UDP-glucose 4-epimerase interconverts UDP-glucose and UDP-galactose. The target here was the Burkholderia protein given that name, or possibly one domain of it.

Target sequence: MTLQGNIHERDWSVEVETRPCESGEFRCRVSVEHGTGAGRFHHTFEHSHAYPTEHEAMIEGLRAGMTWIELKMSQAFNV

The site lay where a strand, running from F41 to E46, met a helical stretch from R63 to Q75. It offered aromatic and aliphatic side chains, including F41, F45, W68 and L71, among polar and charged neighbours. The starting design was a helical minibinder of 66 residues that could not be placed on the target with confidence.

Starting sequence: SEAERASDALQGTMLELVERARAGLATEEDKERAREALATLSEYEAEIDPEVVQLLRNGFENFLRQ

Backbone model:
């Protein structure tokens, strides 16, 4: 069973898809986008941690994606 | 591929260390992890998306400055 979650804003988005592991825990795949038009950045990665429930994996995946976006944005402000 | 797995692992490590620093839980061991991550990043740099490389390098370097 898989669970999908997403957050979409005007100039960024995070999408998460969960998957079960052999341990009975859940991991997630995180997709992030940032920017508009020709400069839009897109990247996908597997979250490094497994969680006891699918819901936790989805929530933590969304949090990780938002942190990723925040770090990217802060590098633009890093004066 | 090996480079893709390395990139995923580096991104996971960076995000974990940022979360630990924000929670006030970062340790000297975490700084060593960041240094090792920079070495790994340099090893695969040519095979990873340059924009991702820049983000990872900046993230780990900023972690080490604090």

All structures and statements about binding here came from computational prediction rather than measurement. Each variant was made from, and compared with, the best design so far, called the incumbent. Mutations always refer to the binder.

## Variant 1: R22->N and N62->D

In the computational screen, R22->N with N62->D was predicted to weaken binding. The pair removed a positive charge from helix 1 and added a negative one to helix 3. Neither design had a reliable pose, so contacts could not explain the loss. The starting design remained the incumbent.

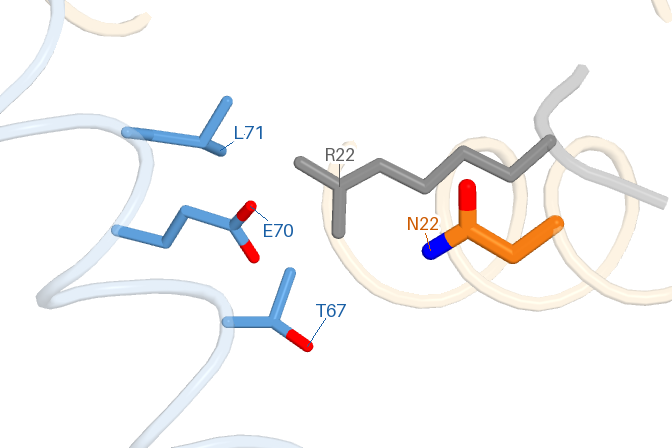
R22->N is shown with the old side chain in gray, the new one in orange, and target residues T67, E70 and L71 in blue. Throughout, dashed lines are the polar contacts of just the one model drawn; the discussion ignores those that don't recur across predictions.

## Variant 2: M14->F and N58->E

Together, M14->F and N58->E made predicted binding weaker. A rigid ring replaced a flexible side chain in helix 1, and an acid replaced an amide in helix 3. The binder's placement stayed uncertain, leaving the cause unknown, and both mutations were dropped.

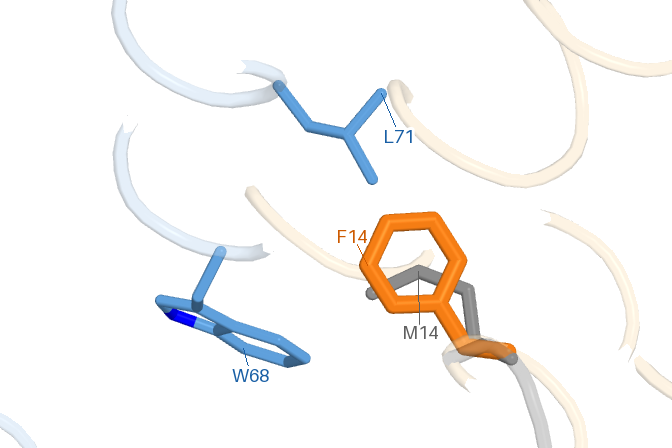
M14->F is shown with target residues W68 and L71.

## Variant 3: E51->Y

The computed effect of E51->Y was to weaken binding. Exchanging this helix 3 carboxylate for an aromatic ring produced no dependable pose, and therefore no contacts to interpret. The incumbent stood.

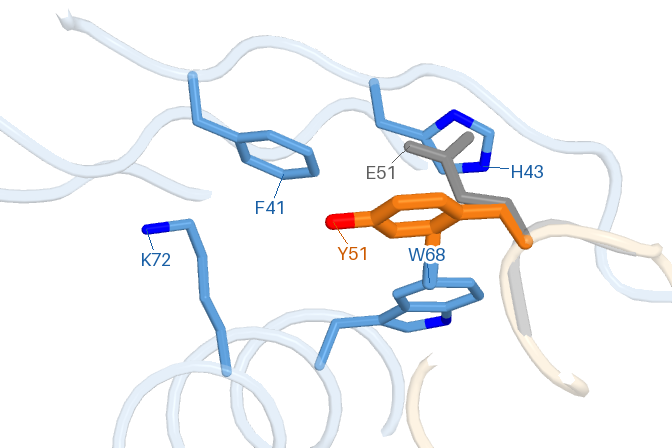
E51->Y is shown with target residues F41, H43, W68 and K72, the old binder overlaid on the new pose.

## Variant 4: Q11->D and E51->M

The combination of Q11->D and E51->M was highly favorable for predicted binding, and a defined pose emerged. In helix 1, D11 hydrogen-bonded to the target's H43 and W68 and lay against H43 and F45. In helix 3, M51 rested on the target's F41.

A carboxylate can accept hydrogen bonds from the ring NH groups of histidine and tryptophan, here linking the target's strand and helix, while methionine adapts well to an aromatic face. Either or both could have driven the gain. Both entered the new incumbent.

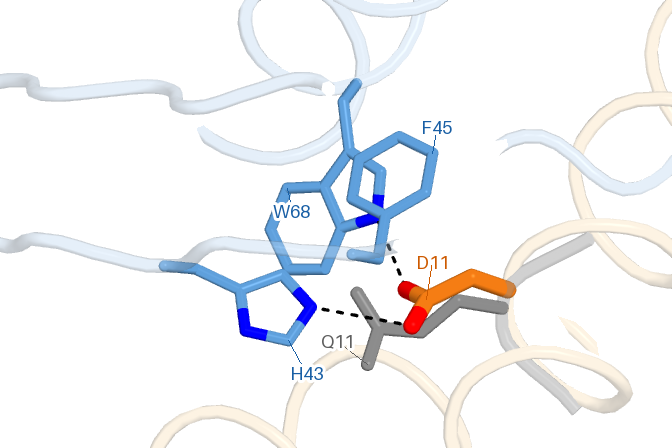
Q11->D is shown with target residues H43, F45 and W68.

## Variant 5: M14->I and D49->Y

M14->I with D49->Y was predicted to weaken binding greatly. In helix 1, I14 still met the target's L71, as methionine had. Loop residue D49 had only grazed the target's H42, and Y49 found no lasting partner. These small differences did not account for so large a loss, and neither mutation was kept.

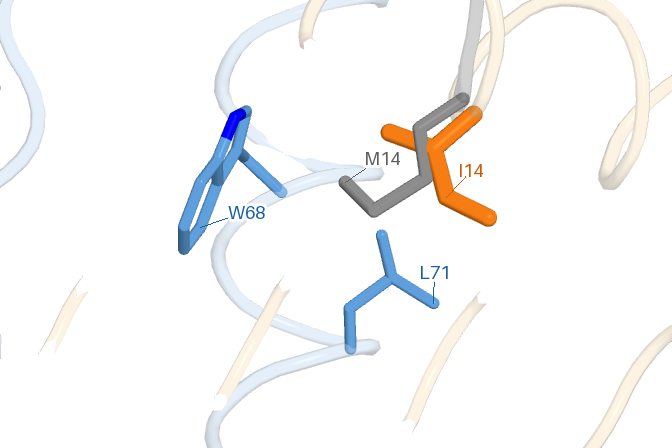
M14->I is shown with target residues W68 and L71.

## Variant 6: E19->D and L55->I

E19->D and L55->I made modelled binding much stronger. The shorter acid in helix 1 preserved a salt bridge to the target's R63. In helix 3, I55 still lay against the target's W68, K72 and Q75, but gave up leucine's contact with F41 and a backbone hydrogen bond to Q75. The binder's M51 also reached the target's K72.

The helices may have settled into a better fit, although the contacts explained neither the size of the gain nor each mutation's share. This variant became the incumbent.

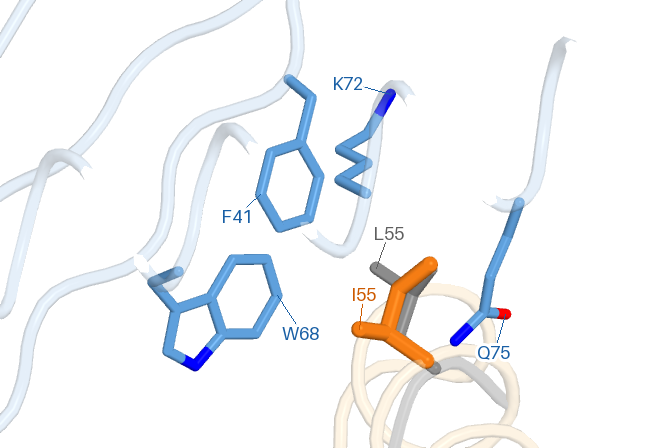
L55->I is shown with target residues F41, W68, K72 and Q75.

## Variant 7: D11->N and V52->M

The predicted effect of D11->N with V52->M was to weaken binding severely, and the pose became unreliable. D11 had hydrogen-bonded to the target's H43 and W68, while V52, in helix 3, had nestled among those rings and F41. A neutral amide may have been a poorer acceptor, or methionine too long for the space. Both were rejected.

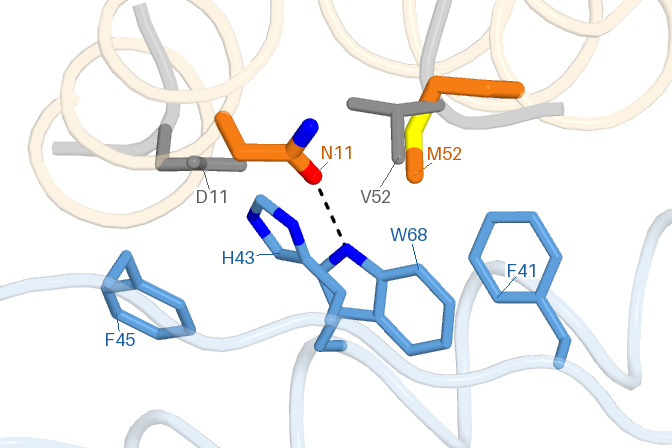
D11->N and V52->M are shown with target residues F41, H43, F45 and W68.

## Variant 8: V18->A

V18->A was roughly neutral for predicted binding. Alanine in helix 1 still touched the target's L71, as valine had. Elsewhere, the binder's M51, V52 and I55 lost contact with the target's K72, W68 and Q75, respectively, apparently at little cost. The incumbent retained valine.

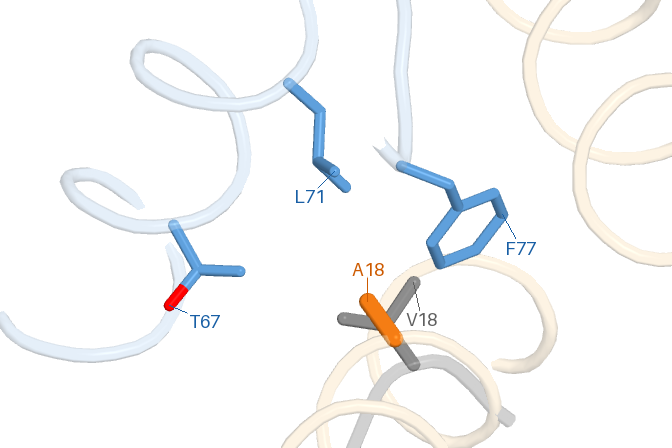
V18->A is shown with target residues T67, L71 and F77.

## Variant 9: D11->E and M51->E

In the screen, D11->E with M51->E was predicted to weaken binding. E11 reproduced aspartate's hydrogen bonds to the target's H43 and W68, along with its packing. E51 stayed on the target's F41 but lost methionine's contact with K72, despite its complementary charge. An acid beside a phenyl ring may have been costly to desolvate, or the longer side chain at position 11 costly to immobilize. Neither was retained.

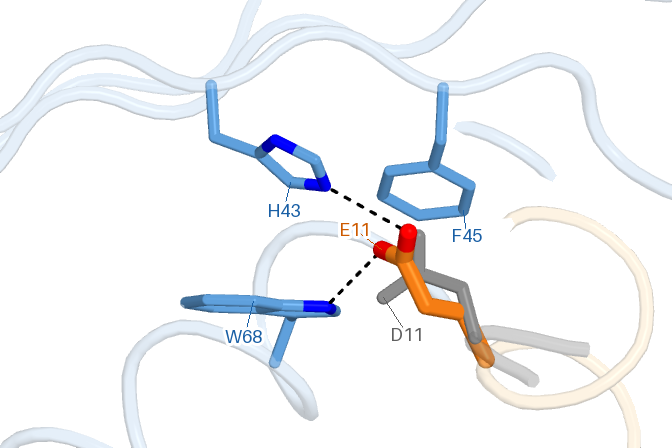
D11->E is shown with target residues H43, F45 and W68.

## Variant 10: Q66->M

Q66->M made computed binding essentially no different. Neither side chain at the binder's C-terminus engaged the target consistently, so the added hydrophobic surface presumably had nothing to cover. Glutamine stayed.

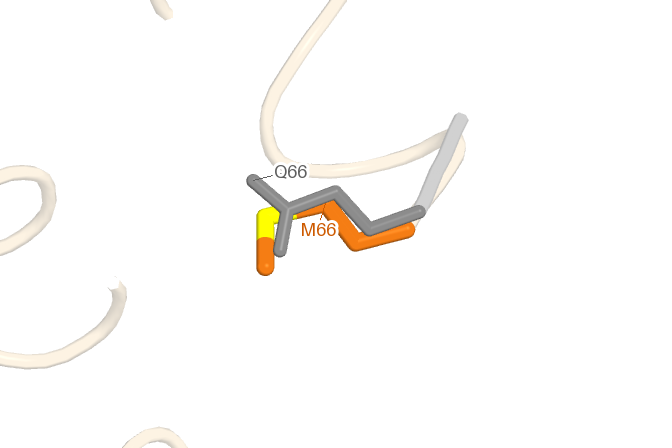
Q66->M is shown with no target residue near enough to draw.

## Variant 11: Q54->R

The modelled effect of Q54->R was to leave binding about as it was. Both glutamine and arginine merely brushed the target's Q75 from helix 3, and the new charge formed no salt bridge with the target. The incumbent was unchanged.

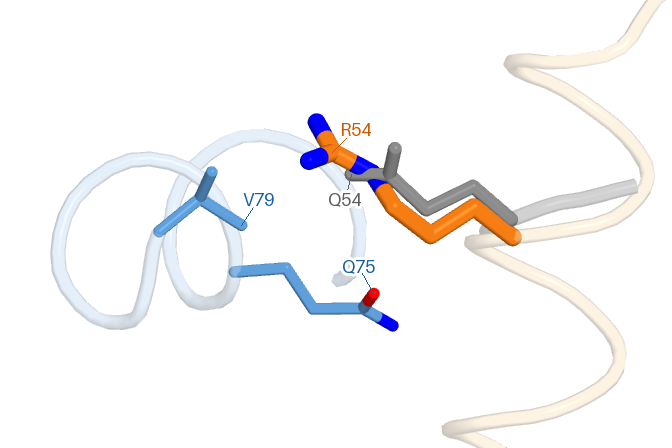
Q54->R is shown with target residues Q75 and V79.

## Variant 12: D8->Y

D8->Y was unfavorable for predicted binding. In helix 1, D8 had lain against the target's F45 and E46 and hydrogen-bonded to the E46 backbone. Tyrosine preserved the packing but bonded to the target's R29 instead. A short side chain fastened to the strand backbone was probably worth more than this longer connection, and aspartate was kept.

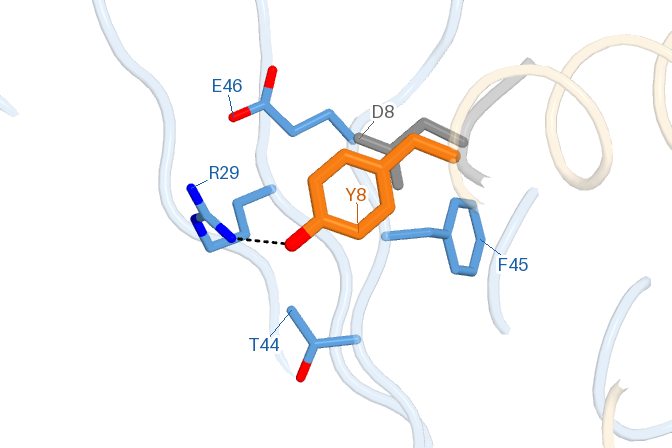
D8->Y is shown with target residues R29, T44, F45 and E46.

## Variant 13: D8->V and M51->D

D8->V with M51->D was predicted to weaken binding sharply. Valine still met the target's F45 and E46, but its side chain could not hydrogen-bond to the backbone. D51 touched the target's F41 without reaching K72, and the binder's V18 parted from the target's L71. The loss fitted a preference for an acceptor at position 8 and methionine at 51, without separating the two. Both mutations were discarded.

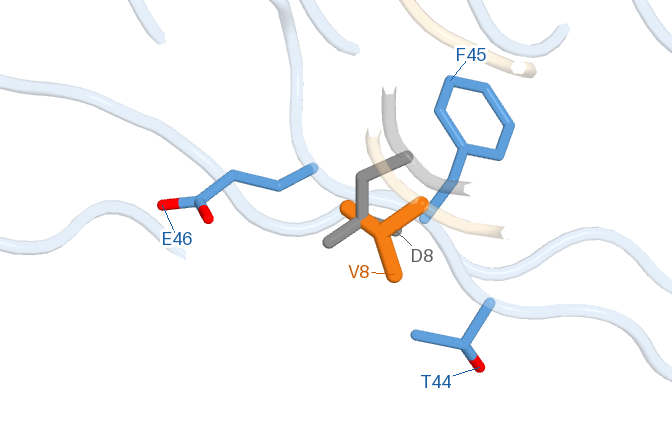
D8->V is shown with target residues T44, F45 and E46.

## Variant 14: G12->Y and I55->K

G12->Y and I55->K made expected binding far weaker, and no trustworthy pose remained. G12, in helix 1, had skimmed the target's S48, possibly leaving little room for a ring. Lysine replaced an isoleucine seated on the target's W68, K72 and Q75, and would have brought a like charge near K72. Either change could have unseated the binder, and the incumbent stood.

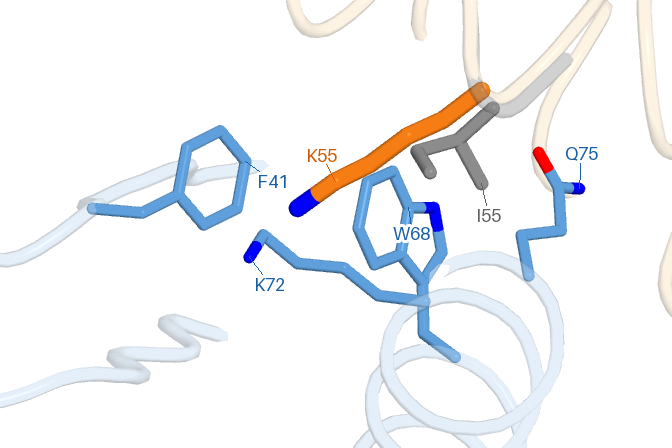
I55->K is shown with target residues F41, W68, K72 and Q75, the variant overlaid on the earlier design's pose.

## Variant 15: S7->Y and D11->S

The computed effect of S7->Y with D11->S was to weaken binding greatly. In helix 1, Y7 leaned on the target's H43, which serine had scarcely reached. S11 kept the hydrogen bond to H43 and the contact with F45, but only packed against the target's W68. The binder's L56 also met W68, while D8 lost its hold on the target's E46 and V18 left the target's L71. The new packing apparently could not repay these losses, and neither mutation was kept.

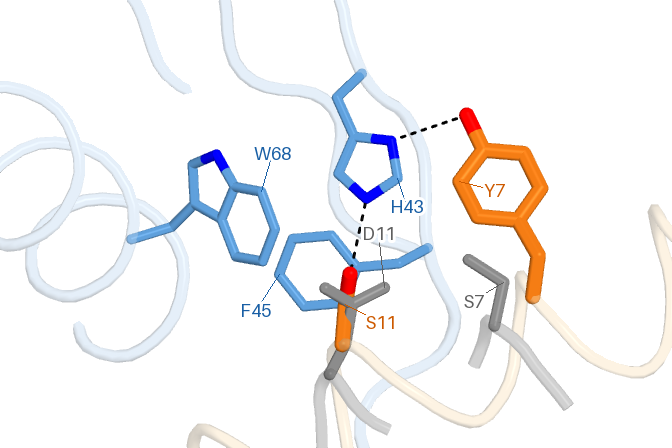
D11->S and S7->Y are shown with target residues H43, F45 and W68.

## Variant 16: G59->V

G59->V was favorable for predicted binding. Glycine in helix 3 had made no persistent contact, whereas valine reached the target's L71. The added side chain probably buried more of that leucine, extending the nonpolar interface. This variant became the incumbent.

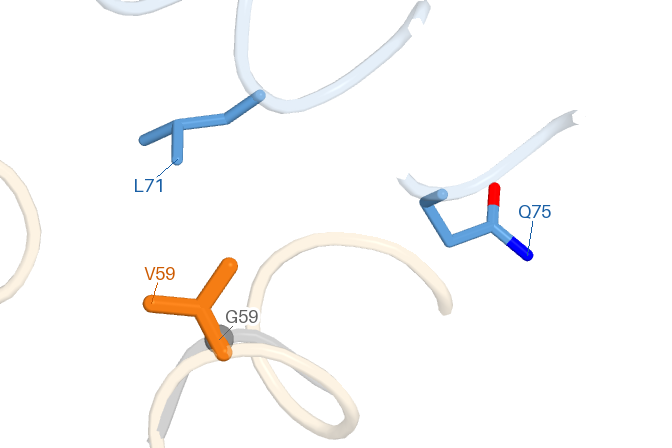
G59->V is shown with target residues L71 and Q75.

## The final design and the target's preferences

Variant 16 was the best overall, carrying Q11->D, E19->D, E51->M, L55->I and G59->V. Its interface was modelled with confidence, and its predicted binding was far stronger than that of the starting design.

Final sequence: SEAERASDALDGTMLELVDRARAGLATEEDKERAREALATLSEYEAEIDPMVVQILRNVFENFLRQ

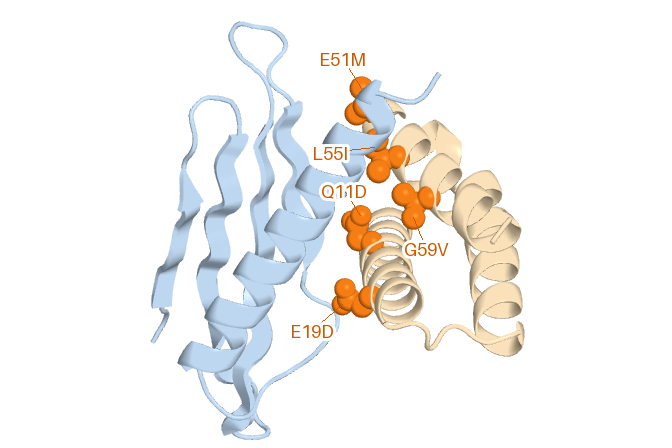
The final complex is shown with the target in pale blue, the binder in pale orange, and side chains that differ from the start as orange spheres.

The predictions favored short hydrogen-bond acceptors on binder helix 1: D8 for the backbone of the target's E46, and D11 for its H43 and W68. Every replacement of D11 fared worse, though always alongside a second mutation. Farther along, the binder's nonpolar M14, L15 and V18 together covered the target's F45, T67, W68 and L71, with alanine tolerated at position 18. The binder's D19 and R22 formed salt bridges with the target's R63 and E70.

On helix 3, the predictions favored nonpolar side chains of moderate size: M51 against the target's F41 and K72, V52 among its rings, I55 against W68, K72 and Q75, and V59 against L71. Only V59 was shown to help on its own, and the mutations at peripheral binder positions 54 and 66 offered no clear gain. The predictions argued against giving up the hydrogen bond from position 8 to the target backbone and, less certainly because the mutations came in pairs, against charge at 51 or 55, added bulk at 12 or 52, and replacing methionine at 14.